# Side-chain variants of a minibinder against a tRNA-specific adenosine deaminase

The binding site on the tRNA-specific adenosine deaminase of a Marinimicrobia bacterium poses a problem of mixed chemistry. Its largely helical surface places aromatic and aliphatic side chains among lysines, carboxylates and amides, so a binder has to cover nonpolar surface without stranding polar groups away from water. The structures and binding effects described here are all computed predictions, not measurements.

Target sequence: MDNKEKWMQYALKEAEKALKDDEVPIGAIVVKDDKIIGRGFNKTESLNDCTAHAEVIAITSAANSLEDWRLNDSSMYVTKEPCLMCFGAVINSRISKLYYGLKDPSNGFSAIVNSKKYNCKHLKLVESGILEFDCKYIIQNFFKNKRTKSIK

Starting minibinder, 72 residues: QSAEEEEAEFQKEFNKMYKRMAKSVLKDILDAGKLTPAQVKAREAAVDKGDNYPELNVLMDEIYAIMKDLMQ

The predicted pose of the binder on its target:
């Protein structure tokens, strides 16, 4: 199994936790030295906090683990393309690699950030499409299930 | 616990999630009429028998291929 796919499986398990809270199922992990140092899942509704995205929570978790806000030489895996806010958090945290599953051309950072012009000294790699179908399906299924259907 | 033991426990829990996803996809396929009830039931049984990721991944590839047309 591809190592990137393994880490994205961990992010998908975080996304599943959001389902239990009736939140959009987005999950993220931060990996350093082949270890998960931070985890997060979407909590915007449960916390009444528009910034309580999986990525921000995972970054805070990782910083607590390291006792340092600087996440140099770490990688984030997140199930959906980060929005502009979360992309900024990734840059500020000094994460060196960003991996995501489902692209979001309407609301993802790529809708606003020109990849030729973005200049983050620490972010060396951005890659999408890891377990993309799984990441897409969990979100689509969430919205389908929010419509009340009595069929089991 | 060792890193290997933790990874094995994670894989076991992920496989449970993957089985739930597979059954959810199979229900969508049934509702869309892409497979007969008997065909869906057979695949549900195969999903239940898959105990590790390589076996489940092969089944999921088949199921996702069928579902791909529905998600377009």

The binder's first helix runs from the target region around Gln9 and Lys13 to that around Asp134 and Tyr137, with its third helix and terminal loop alongside. Every mutation is in the binder. Each step is made from, and compared with, the best design so far, called the reference.

Step 1. Tyr18Lys with Tyr64Ala leaves predicted binding about the same, and the starting design remains the reference. Both tyrosines, on the first and third helices respectively, hydrogen-bond to target Asp134. Lys18 forms a salt bridge instead, while Ala64 loses the aspartate but still touches target Phe133. The charge pair and new contacts elsewhere may offset the loss.

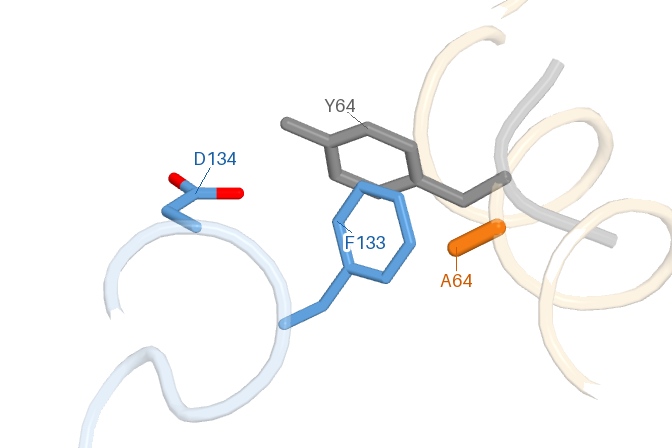
Tyr64Ala beside target Phe133 and Asp134, with the old side chain in gray, the new one in orange and target residues in blue. Dashes in these pictures mark polar contacts in a single prediction; the text follows the consensus of the predictions, so the two can differ.

Step 2. The Phe14Leu, Arg20Ala variant ranks far lower and is set aside. In the reference's first helix, Phe14 lies against target Gln9, Leu12 and Lys13, and Arg20 pairs with target Glu16, although near the like charge of Lys13. The variant cannot be placed reliably on the target. Reduced packing and the missing salt bridge are both plausible causes.

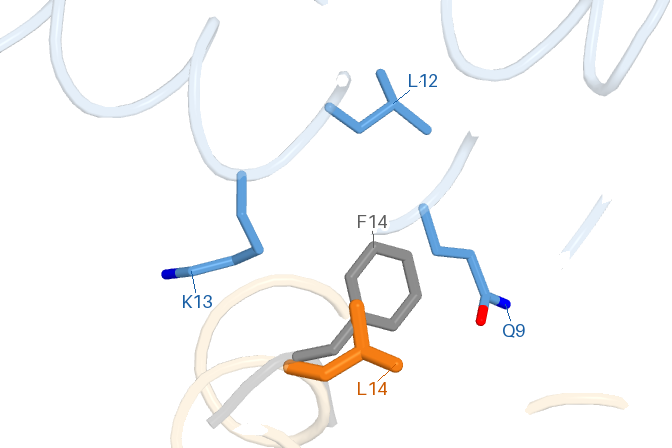
Phe14Leu with target Gln9, Leu12 and Lys13.

Step 3. Glu7Trp and Tyr64Leu together are strongly disfavored by the calculation. Binder Glu7, early in the first helix, only grazes target Lys6 and Tyr10, whereas Tyr64 rests on target Phe133 and Asp134. No dependable complex emerges. Since alanine at 64 is tolerated alongside Lys18, the lost hydroxyl may not be the whole explanation; tryptophan's bulk or leucine's branching could contribute.

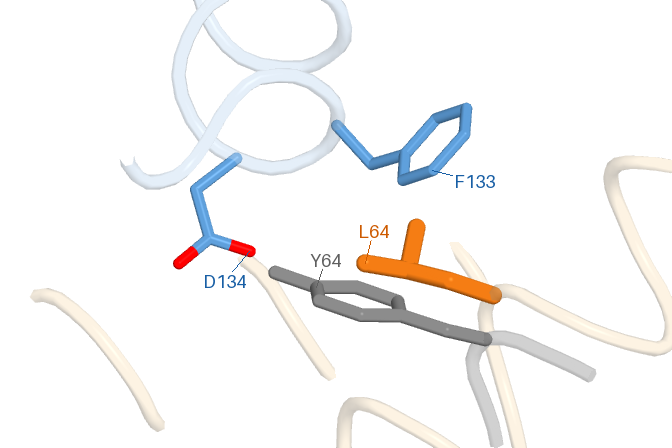
Tyr64Leu next to target Phe133 and Asp134.

Step 4. With Phe10Ile and Asp28Ile, both in the first helix, the design is predicted to bind much more weakly. The reference sets Phe10 against target Gln9, Tyr10 and Lys13, while Asp28 hydrogen-bonds to target Tyr137 and pairs with target Lys144. Isoleucine offers neither a flat ring nor a charge, which may explain why the binding mode becomes uncertain.

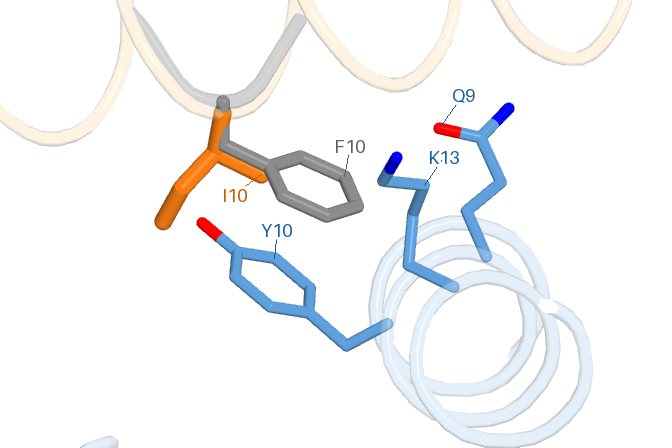
Phe10Ile, overlaid on the reference pose, with target Gln9, Tyr10 and Lys13.

Step 5. Glu7Ser plus Tyr18Met is expected to reduce affinity, and neither is kept. Binder position 7 stays marginal. Met18 still leans on target Asp134 but lacks tyrosine's hydrogen bond, plausibly leaving the carboxylate covered with less compensation. Elsewhere, binder Val25 loses its backbone hydrogen bond to target Tyr137, and binder Tyr53 parts from target Met1.

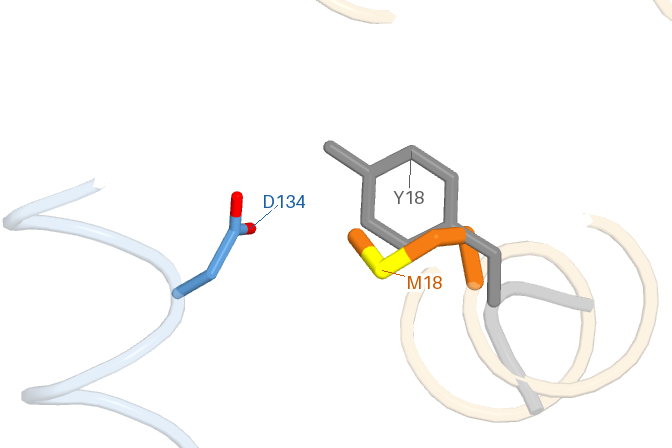
Tyr18Met beside target Asp134.

Step 6. Combining Tyr18Phe with Met71Phe is predicted to impair binding severely. Phenylalanine at 18 lacks the hydroxyl that bonds to target Asp134. In the terminal loop, a rigid ring replaces a flexible methionine fitted against target Phe133, Lys136 and Tyr137. Either change could be costly, but the modelled complex is too uncertain to show new contacts.

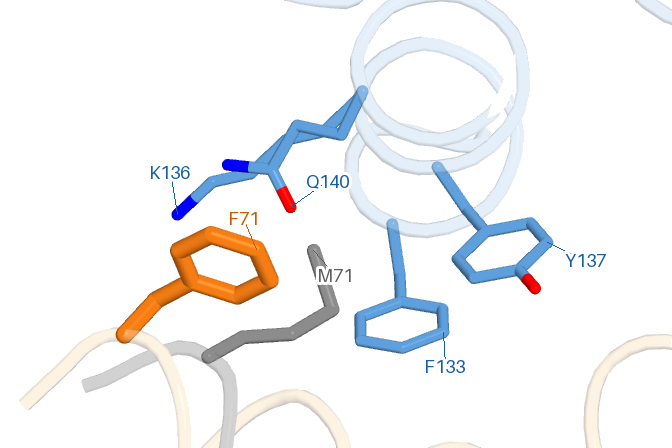
Met71Phe, superimposed on the reference pose, with target Phe133, Lys136, Tyr137 and Gln140.

Step 7. The Lys16Ala, Lys27Gln variant ranks higher and becomes the reference. Neither first-helix position holds a steady target contact before or after, so direct interactions do not explain the gain. Elsewhere, binder Gln11 acquires a hydrogen bond to target Gln9, and binder Tyr64 reaches target Tyr137. Alanine's helix preference, or less positive charge near a lysine-rich site, might help indirectly.

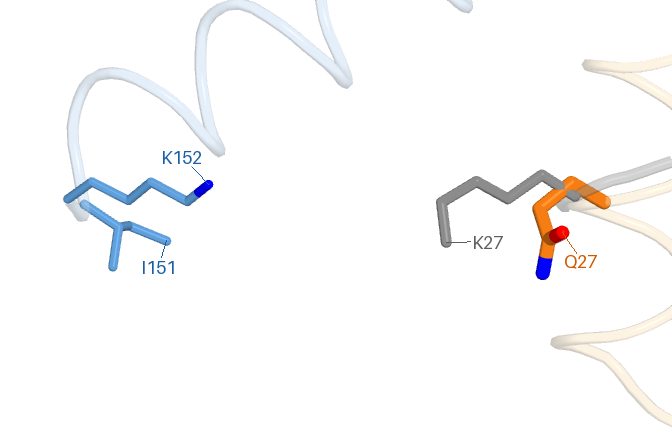
Lys27Gln with target Ile151 and Lys152.

Step 8. Tyr53Phe and Asn57Lys, in the third helix, are predicted to improve binding, and both are carried forward. Phe53 keeps the tyrosine's contacts with target Met1 and Gln9 and adds Leu131. Lys57 lies against target Glu5, where asparagine had no lasting partner. A less polar ring may suit the methionine and leucine, and a positive charge the glutamate, but their contributions are not separated.

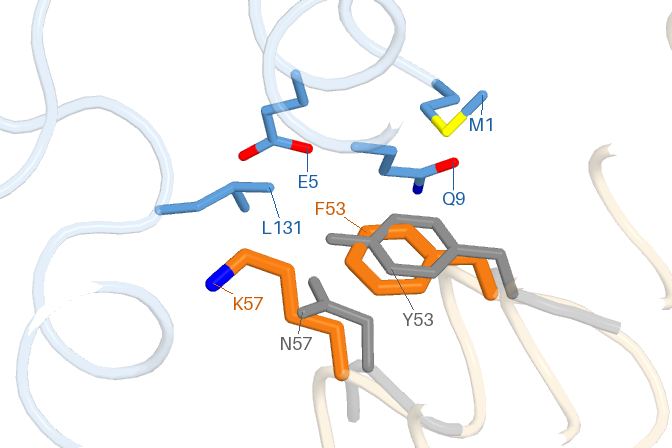
Tyr53Phe and Asn57Lys among target Met1, Glu5, Gln9 and Leu131.

Step 9. Glu7Ser paired with Phe10Leu is expected to reduce affinity sharply. In the current reference, Glu7 forms a salt bridge with target Lys6, which serine cannot make. Leucine preserves the hydrophobicity of Phe10 but not the ring that spans target Gln9, Tyr10 and Lys13. With no trustworthy structure for the variant, a poorer fit there remains an inference.

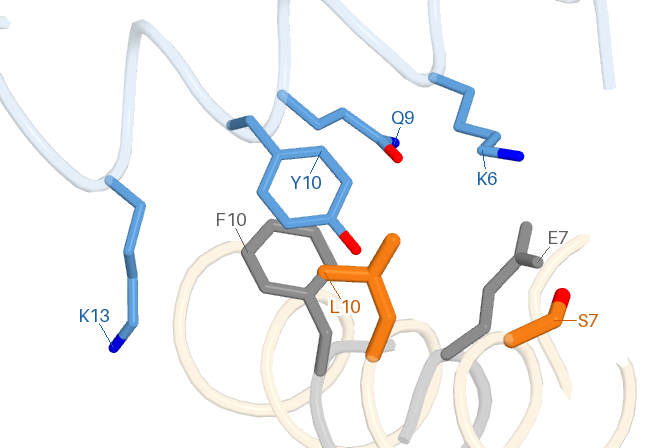
Phe10Leu and Glu7Ser with target Lys6, Gln9, Tyr10 and Lys13.

Step 10. Phe10Arg with Phe14Gln ranks far below the reference. The original rings, one helical turn apart, jointly cover target Gln9, Tyr10, Leu12 and Lys13. Polar replacements probably break up this patch, and arginine brings positive charge toward target Lys13. The calculation finds no convincing arrangement of the two proteins.

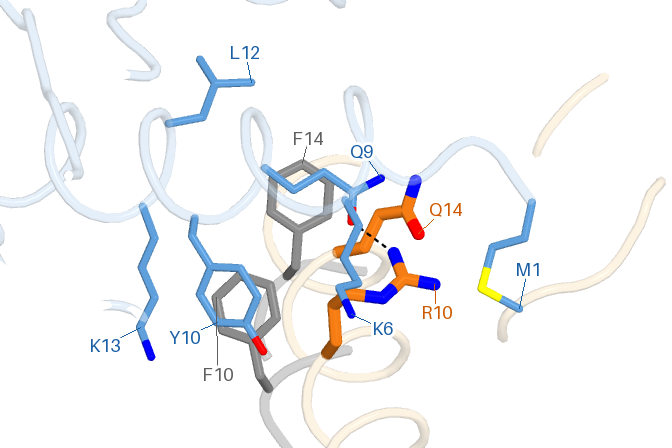
Phe10Arg and Phe14Gln facing target Met1, Lys6, Gln9, Tyr10, Leu12 and Lys13.

Step 11. A design carrying Phe10Leu and Glu13Leu is predicted to bind far more weakly. Binder Glu13, in the first helix, only brushes target Lys13, while Phe10 is closely engaged, and the variant's position is again unresolved. Leucine at 10 now fares badly with different partners, pointing to the missing ring, although both variants also lose a glutamate.

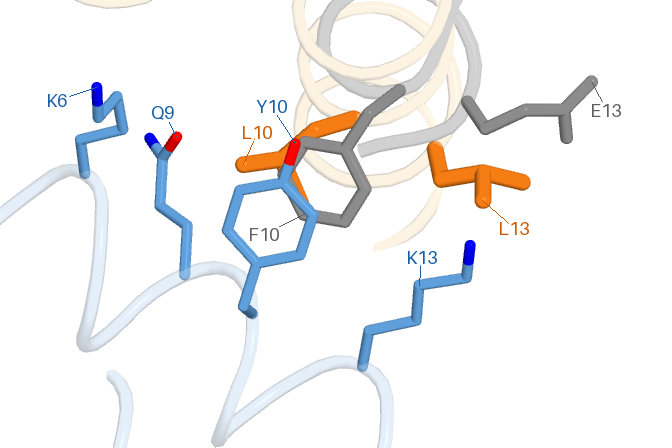
Phe10Leu and Glu13Leu near target Lys6, Gln9, Tyr10 and Lys13.

Step 12. Asp28Asn with Met71His is disfavored by the calculation. Neutral Asn28 hydrogen-bonds to target Asn141, giving up the bond to Tyr137 and the salt bridge to Lys144. His71 merely skims target Gln140, whereas methionine lay against Lys136 and Tyr137. Binder Ser24 also loses its hydrogen bonding to target Tyr137. A new salt bridge from binder Lys57 to target Asp134 apparently does not compensate.

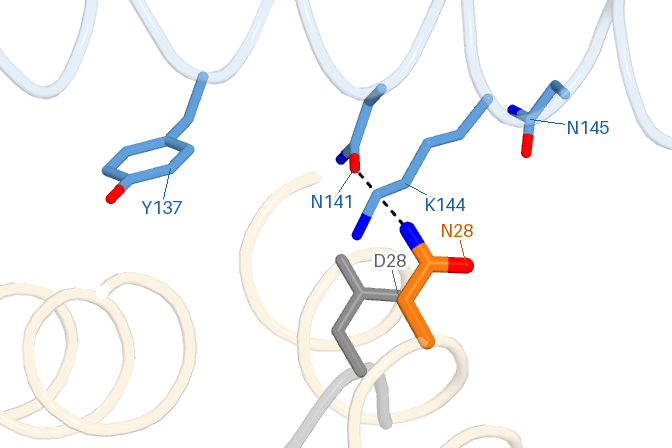
Asp28Asn with target Tyr137, Asn141, Lys144 and Asn145.

Step 13. Phe10Val and Met71Leu are together predicted to impair binding greatly. The short Val10 retains target Tyr10 but no longer covers Gln9 or Lys13. Leu71 keeps a backbone hydrogen bond to target Lys136 without methionine's side-chain packing. Both positions thus lose contact, and a new salt bridge between binder Glu13 and target Lys13 seems insufficient to repair this.

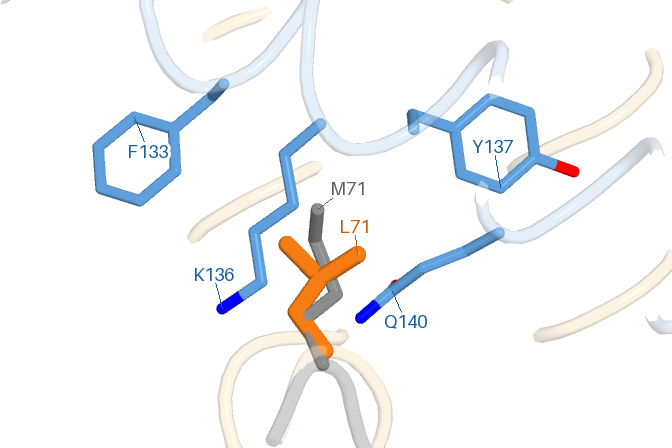
Met71Leu beside target Phe133, Lys136, Tyr137 and Gln140.

Step 14. Glu7Ala with Met71Leu ranks about level with the reference, which is retained. Ala7 gives up the salt bridge to target Lys6, and Leu71 again keeps only the backbone bond to target Lys136. The lost interactions therefore appear dispensable, making Phe10Val the likely source of the large drop in step 13.

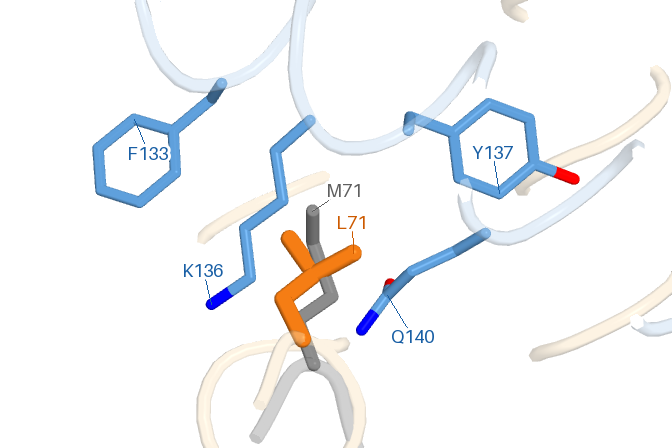
Met71Leu with target Phe133, Lys136, Tyr137 and Gln140.

Step 15. For Phe14Thr with Tyr18Gln, the expected result is a large reduction in affinity. Thr14 touches target Gln9 but loses Leu12 and Lys13. Gln18 leaves target Asp134 and makes only glancing contact with Gln9, so polarity alone does not appear to secure the aspartate. Binder Glu13 gains contact with target Lys13, apparently too little to replace the rings.

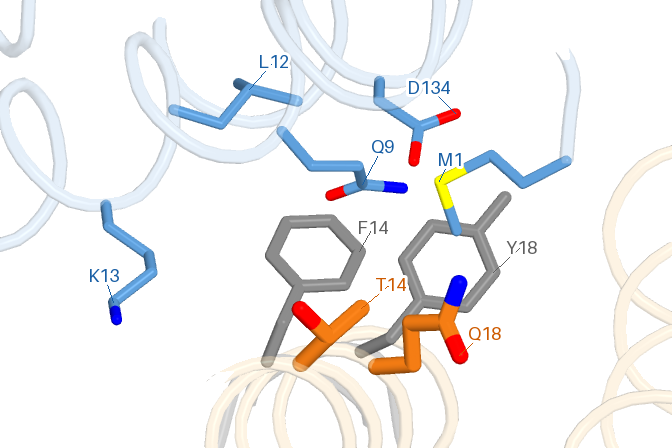
Phe14Thr and Tyr18Gln with target Met1, Gln9, Leu12, Lys13 and Asp134.

Step 16. The Phe14Glu, Met71Val combination is heavily disfavored by the calculation. It puts a carboxylate where a ring covered target Leu12, and shortens the loop side chain that met target Lys136 and Tyr137. No reliable bound structure results. Given the tolerance of leucine at 71, position 14 is the likelier cause, although valine may behave differently.

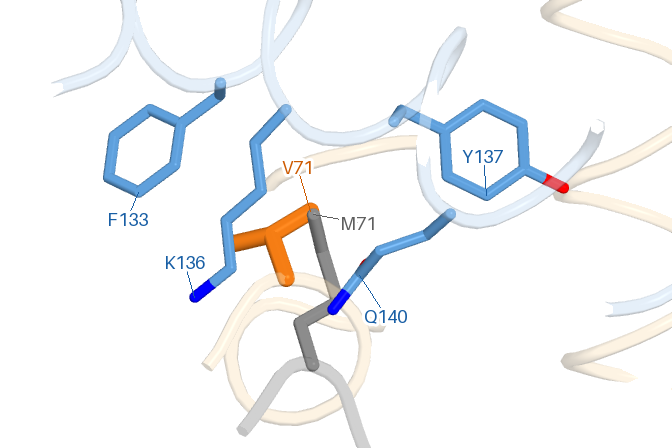
Met71Val near target Phe133, Lys136, Tyr137 and Gln140.

Step 17. Glu4Lys and Gln27Lys produce no appreciable change in predicted binding and are not adopted. Neither first-helix position engages the target steadily in either form. Restoring Lys27 at little apparent cost hints that Lys16Ala matters more in step 7, and argues against net charge as the explanation.

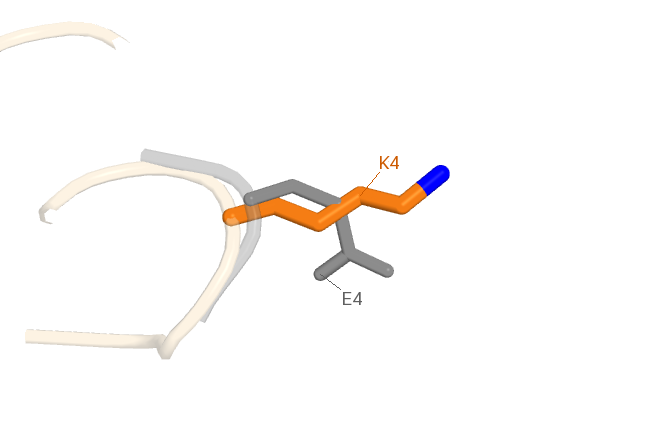
Glu4Lys, with no target residue close enough to be drawn.

The best design overall is that of step 8, which carries Lys16Ala, Lys27Gln, Tyr53Phe and Asn57Lys. It ranks far higher than the start, and its interface is predicted with confidence.

Final sequence: QSAEEEEAEFQKEFNAMYKRMAKSVLQDILDAGKLTPAQVKAREAAVDKGDNFPELKVLMDEIYAIMKDLMQ

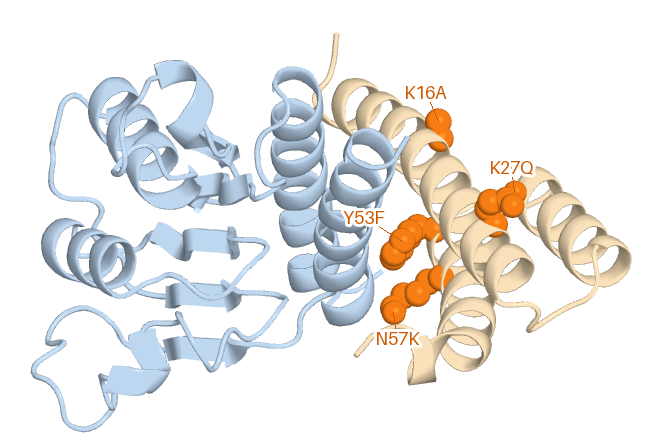
The final complex, with the target in pale blue, the binder in pale orange and side chains that differ from the start as orange spheres.

The predictions favor, above all, a binder with phenylalanines at positions 10 and 14, covering target Gln9, Tyr10, Leu12 and Lys13. Every variant replacing either ring ranks far lower, whether the substitute is aliphatic, polar or charged, although mutations always come in pairs and individual roles are inferred. Target Asp134 appears to want a hydrogen-bond donor or positive charge that reaches it, as binder Tyr18 and Tyr64 provide. Further along, binder Ser24 and Asp28 hydrogen-bond to target Tyr137, and the acid pairs with target Lys144. On the third helix, the favored combination is Phe53 near target Met1 and Leu131 with Lys57 near target Glu5.

Away from the interface, Ala16 with Gln27 is favored for reasons that remain unclear. The edges allow some freedom, since alanine at 7 and leucine at 71 are tolerated, though variants with aromatic residues there rank lower. The changes to avoid, on these predictions, are removing the ring at 10 or 14, leaving position 18 without a polar link to target Asp134, and, more tentatively, neutralizing binder Asp28.